# Shaping a minibinder for a YopX family protein

The surface this binder covers on its target, a YopX family protein from Bacillota, is built from strands and loops. The strands supply aromatic rings and leucines, while the loops mix further hydrophobic side chains with negatively charged aspartates.

Target sequence: MNEFRVWDKKENKMYYDGFLIGTSGELYRVVESFENLDNSLDFNIIAVNQENYDVMHCLSGRTDKSCEPVYAKDILRYDTGYEFCIEYGTHDAFCQGDKLWGTNEGFVAALYDPVTGSDYNDIYPLLDIETLAVVVGNIFEGYQVLENPNVYGEGG

Starting binder, 65 residues: SEMLRKTGDLLFYGPPYMAMLGLTAEQIKEYIEYVEENREKFEDFPDIDEVLEEFKEYLEEKEAQ

Nothing here is measured in an experiment: all structures and binding effects are computational predictions.

In the starting model, the binder's first two helices lie against the target loop running from Tyr124 to Asp128. Helix 2 also reaches the target's Tyr78, Tyr82 and Phe84, and the binder loop after helix 3 sits by the target's Phe94, Leu100 and Trp101. Each variant is made from the best design so far, called the parent, and compared with it.

1. With the starting design as the baseline, D9I, A19K and F45V together raise predicted affinity. On helix 1, Ile9 keeps the aspartate's contact with target Pro125 and adds target Leu127, a plausible gain from matching a hydrophobic side chain to a hydrophobic patch. Binder Lys19 only grazes the target, and loop residue 45 shifts from target Phe94 to Leu100. No single change can take the credit, and all three are carried forward.

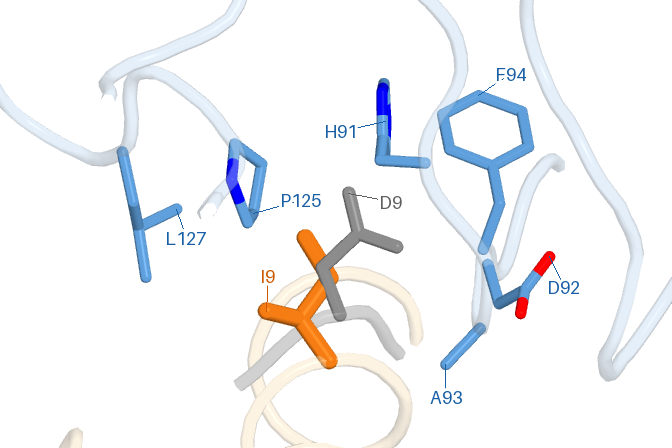
D9I beside target Phe94, Pro125 and Leu127, with the old side chain in gray, the new one in orange and target residues in blue. Only one of the repeated predictions is pictured each time, with dashes for its possible hydrogen bonds; the text counts only contacts that most of the models share.

2. There is reason to expect that I9M with D44T makes binding weaker. Met9 retains the contacts with target Pro125 and Leu127 and even adds Phe94, while binder loop position 44 has no lasting contact with either side chain. The contacts do not explain the loss, and the parent stays.

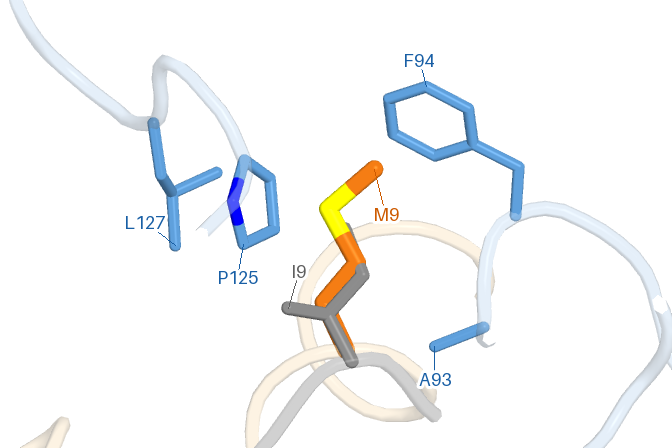
I9M with target Ala93, Phe94, Pro125 and Leu127.

3. Predicted binding after P16K is on par with that of the parent. The proline on helix 2 has no consistent partner, whereas the lysine forms a salt bridge with target Asp122 and a hydrogen bond to target Tyr124. Such polar contacts may barely repay the cost of shedding water. The change is not kept.

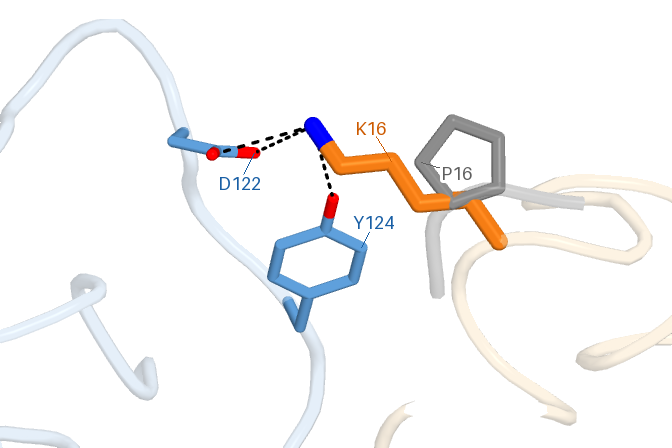
P16K with target Asp122 and Tyr124.

4. Relative to the parent, M20I raises computed affinity. This helix 2 residue nestles among target Tyr82, Phe84 and Tyr124, with a backbone hydrogen bond to target Thr80. Isoleucine preserves all that and trades target Leu111 for Tyr78, while binder Tyr17 gains a hydrogen bond to the backbone of target Leu127. A stiffer, branched side chain may seat the helix better in this aromatic pocket. This variant becomes the parent.

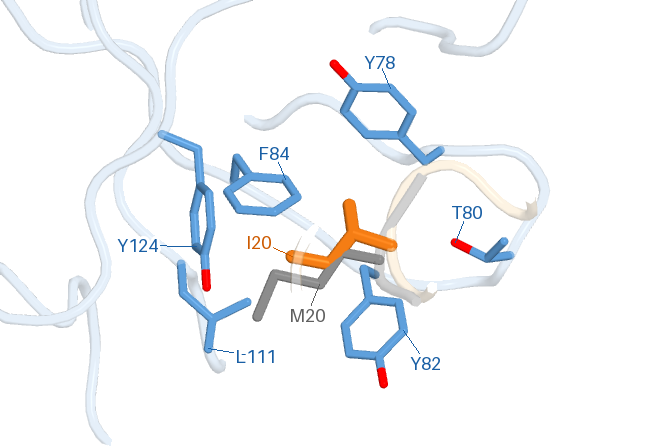
M20I among target Tyr78, Thr80, Tyr82, Phe84, Leu111 and Tyr124.

5. The combination of I9K, K19A and V45N is expected to make binding much weaker. In the parent, binder Ile9 rests against target Phe94 and Leu127, binder Lys19 against target Tyr82, and binder Val45 against target Trp101. The variant cannot be placed reliably on the target, so its contacts are unknown. Turning two hydrophobic side chains polar is a likely cause, and the parent stands.

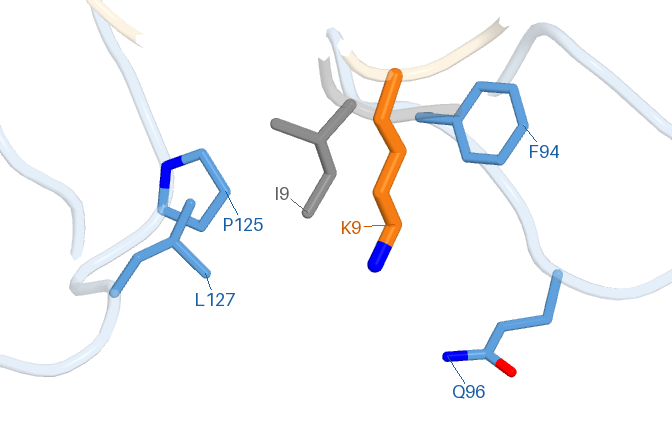
I9K with target Phe94, Gln96, Pro125 and Leu127.

6. Modelled binding after I9K alone is worse than that of the parent. Lys9 touches target Pro125 but gives up the isoleucine's contacts with Phe94 and Leu127, suggesting that a charge suits this patch poorly. The drop is smaller than in variant 5, so K19A, V45N or both probably added to that loss. The binder keeps Ile9.

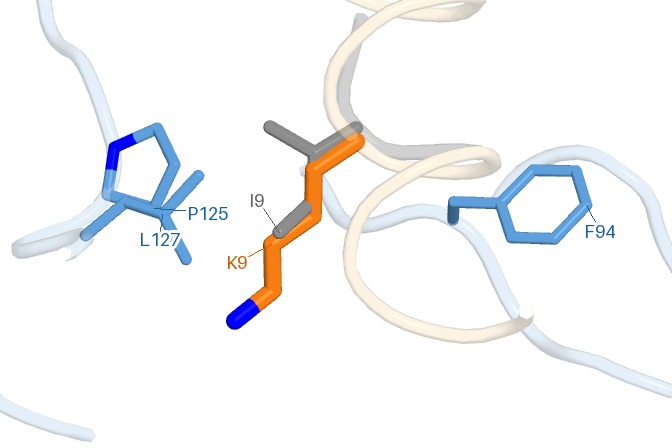
I9K with target Phe94, Pro125 and Leu127.

7. Against the parent, K6E, I20G and D44E together lower predicted affinity sharply. No dependable bound structure emerges, but the parent shows what is at stake: binder Lys6 pairs with target Asp128, Ile20 fills the aromatic pocket, and Asp44 makes a backbone hydrogen bond to target Trp101. Glutamate at position 6 could repel the aspartate, and glycine could both empty the pocket and loosen the helix. All three changes are dropped.

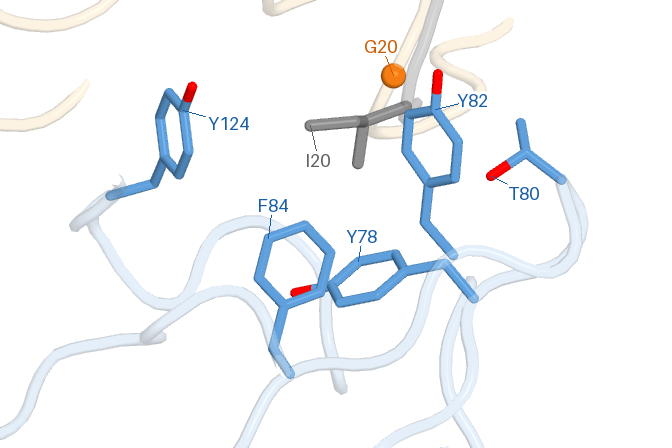
I20G among target Tyr78, Thr80, Tyr82, Phe84 and Tyr124.

8. There is reason to expect that F12H makes binding neither stronger nor weaker. Phe12, on helix 1, leans on target Asp92 and Trp101, while histidine finds no regular partner. Binder Phe42, Val45 and Pro46 also lose touch with the target's Leu100 and Trp101 patch, hinting that this edge of the interface contributes little. The parent is unchanged.

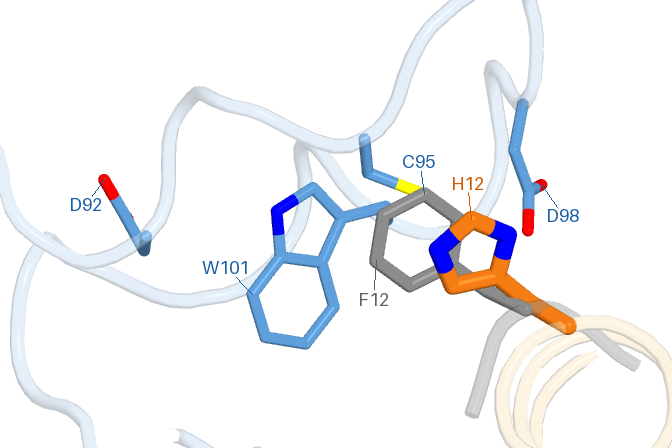
F12H with target Asp92, Cys95, Asp98 and Trp101.

9. Predicted binding after K6R and P16K is better than that of the parent. On helix 1, Arg6 does what the lysine did, lying along target Leu127 and pairing with Asp128. Binder Lys16 replaces a faint contact with target Tyr124 by a salt bridge to Asp122. P16K alone was neutral on an earlier parent, so the gain may come from the arginine or from the combination. Both changes are carried forward.

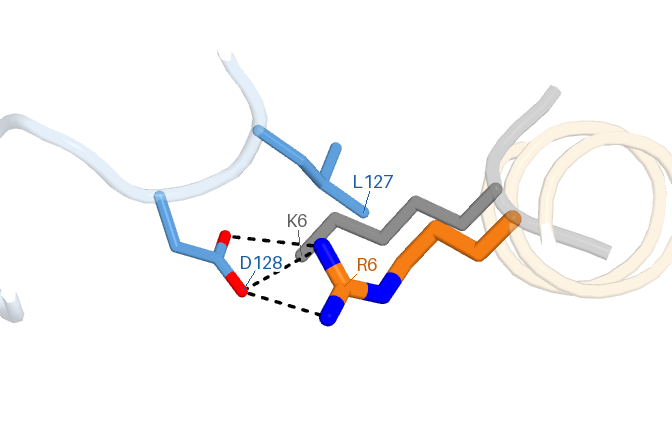
K6R with target Leu127 and Asp128.

10. With the new parent as the baseline, L4M plus R6D lowers computed affinity. Binder position 4 stays clear of the target before and after. Asp6 loses the salt bridge to target Asp128 and most of the contact with Leu127, making the charge reversal the likelier cause. Neither change is kept.

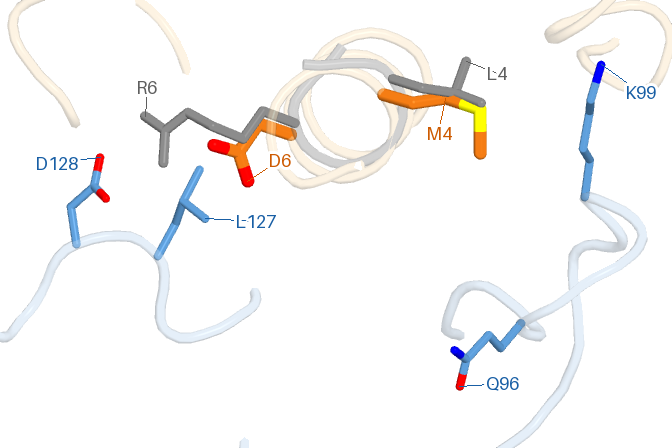
R6D and L4M with target Gln96, Lys99, Leu127 and Asp128.

11. D44N is expected to leave binding neither stronger nor weaker. The binder's loop aspartate only brushes target Asp98 and Leu100, and asparagine likewise skims target Trp101. Charge seems to matter little at so peripheral a spot, and the parent remains.

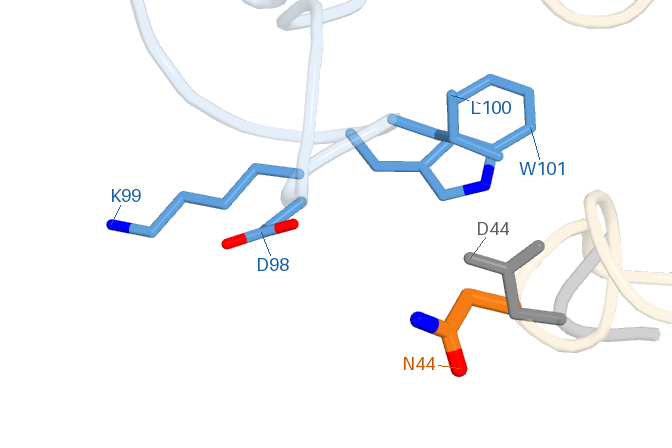
D44N with target Asp98, Lys99, Leu100 and Trp101.

12. Modelled binding after Y17W is far worse than that of the parent. Tyr17, on helix 2, fits against target Tyr124, Pro125 and Leu127 and hydrogen bonds to the backbone of Pro125 and Leu127. Tryptophan keeps the nonpolar contacts and adds target Tyr78, but the hydrogen bonds vanish. The tyrosine hydroxyl appears to anchor the binder to this loop in a way that a larger ring cannot. Tyrosine stays.

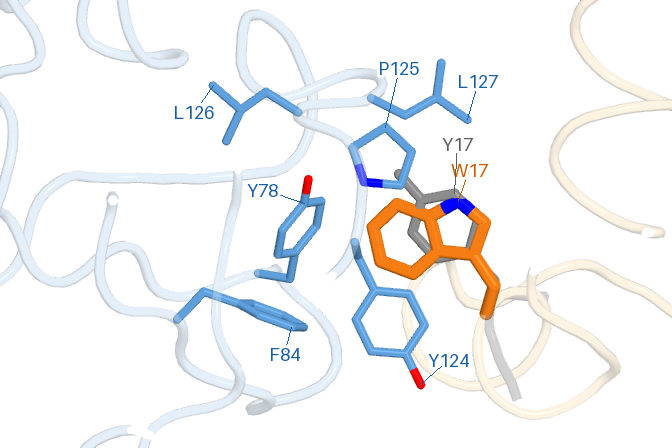
Y17W with target Tyr78, Tyr124, Pro125 and Leu127.

13. Compared with the parent, F12L, K16L and P46L together lower predicted affinity. Binder Leu12 holds the phenylalanine's contacts with target Phe94 and Trp101, and binder Leu46 just reaches that tryptophan. Leu16 gives up the salt bridge to target Asp122 for glancing contacts with Tyr82 and Tyr124. The lost bridge is the most visible explanation, though it is not tested alone. The variant is set aside.

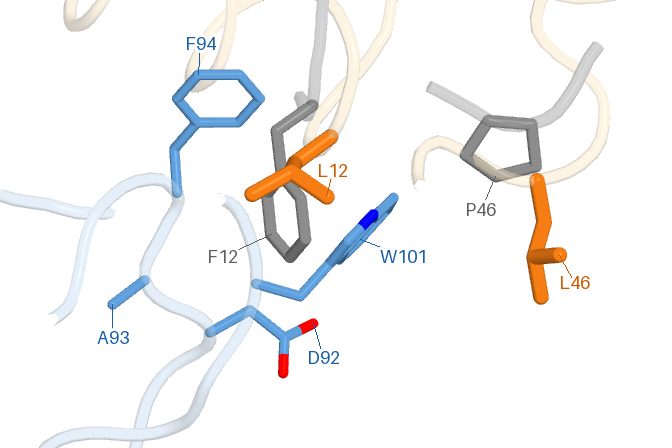
F12L and P46L with target Asp92, Ala93, Phe94 and Trp101.

14. There is reason to expect that I9F, I20V and L21Y make binding much weaker. All three alter hydrophobic contacts: binder Ile9 with target Leu127, Ile20 with the aromatic pocket, and its helix 2 neighbor Leu21 with target Tyr78, Leu127 and Leu132. The modelled complex is too uncertain to read. The new rings may crowd the interface while valine underfills the pocket, and the parent is retained.

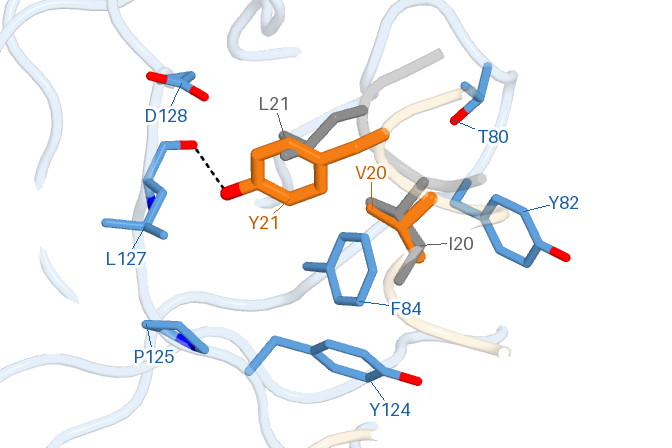
I20V and L21Y with target Tyr82, Phe84, Tyr124 and Leu127.

15. Computed binding after R6K, K16P and I20A is far worse than that of the parent. The first two changes undo variant 9, so binder Lys6 still pairs with target Asp128 but Pro16 cannot pair with target Asp122. Ala20 keeps its contacts with target Thr80, Tyr82 and Phe84 but loses Tyr78 and Tyr124, and binder Leu21 slips off target Leu127. A partly empty pocket probably compounds the reversions. Nothing is carried forward.

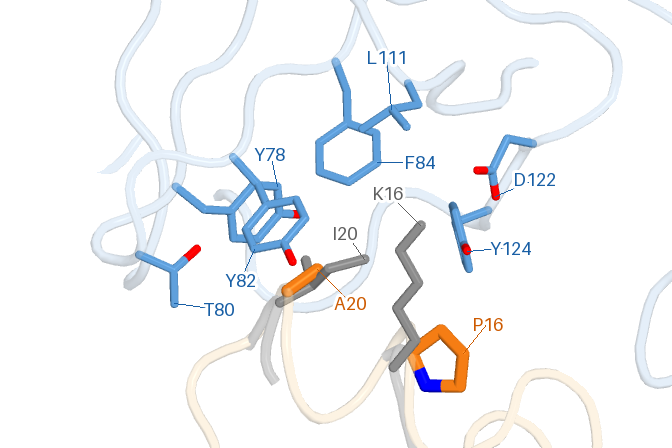
I20A and K16P with target Tyr78, Tyr82, Phe84, Asp122 and Tyr124.

16. Taking the parent as the baseline, S1T with K16F lowers predicted affinity. The binder's first residue does not engage the target in either form. Phe16 settles against target Tyr82 and Tyr124 at the cost of the bridge to Asp122, and binder Leu21 again loses target Leu127. As in variant 13, hydrophobic contact seems a poor trade for the charge pair in this parent, which stays.

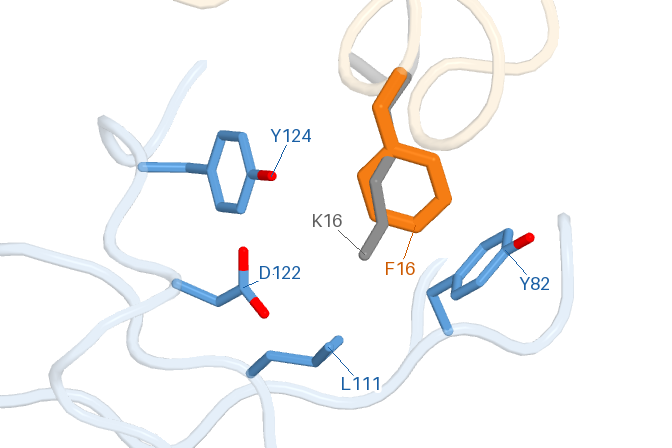
K16F with target Tyr82, Leu111, Asp122 and Tyr124.

17. L4F is expected to make binding neither stronger nor weaker. Neither leucine nor phenylalanine at this helix 1 position holds a contact with the target, which fits the flat result. The change is not adopted.

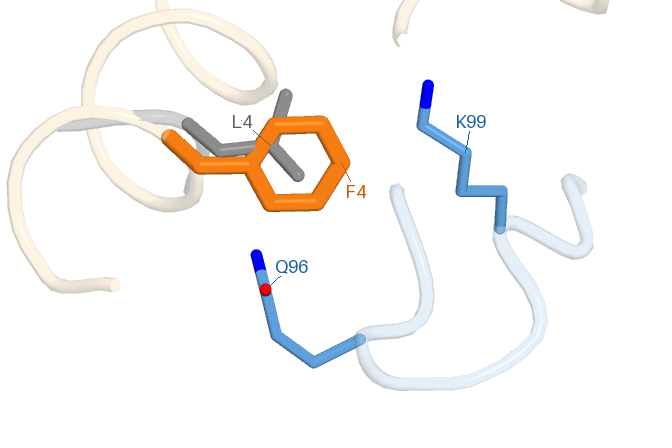
L4F with target Gln96 and Lys99.

The best design overall is variant 9, which carries K6R, D9I, P16K, A19K, M20I and F45V. It is predicted to bind far better than the starting design, and its interface is modelled with confidence.

Final sequence: SEMLRRTGILLFYGPKYMKILGLTAEQIKEYIEYVEENREKFEDVPDIDEVLEEFKEYLEEKEAQ

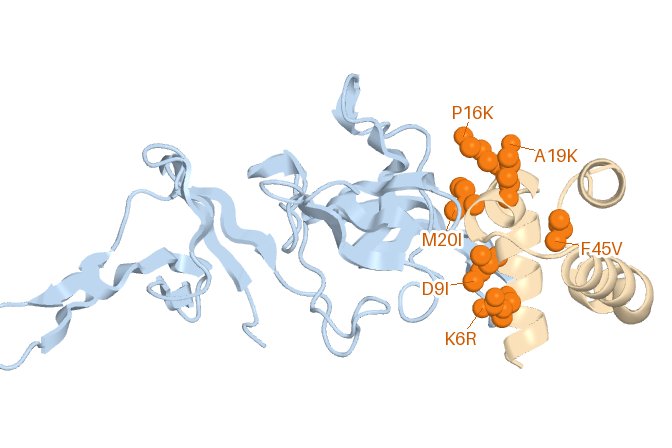
The whole final complex, with the target in pale blue, the binder in pale orange and side chains that differ from the start as orange spheres.

For this target, the predictions favor an interface centered on helix 2. Binder position 17 does best with a tyrosine that hydrogen bonds to the backbone of target Pro125 and Leu127. Position 20 favors isoleucine among target Tyr78, Tyr82, Phe84 and Tyr124. Binder Ile9, Tyr13 and Leu21 extend the hydrophobic contact, although Tyr13 is never varied and Leu21 never alone. On either side, the predictions favor positive charges, with binder Arg6 facing target Asp128 and binder Lys16 facing target Asp122, a benefit seen when they arrive together.

They disfavor tryptophan at binder position 17 and lysine at 9. Evidence from combined changes also argues against a small side chain at 20, an acid at 6 and a large hydrophobic residue at 16. Binder positions 4, 12 and 44 each tolerate the single change tried there, but gain no predicted affinity from it.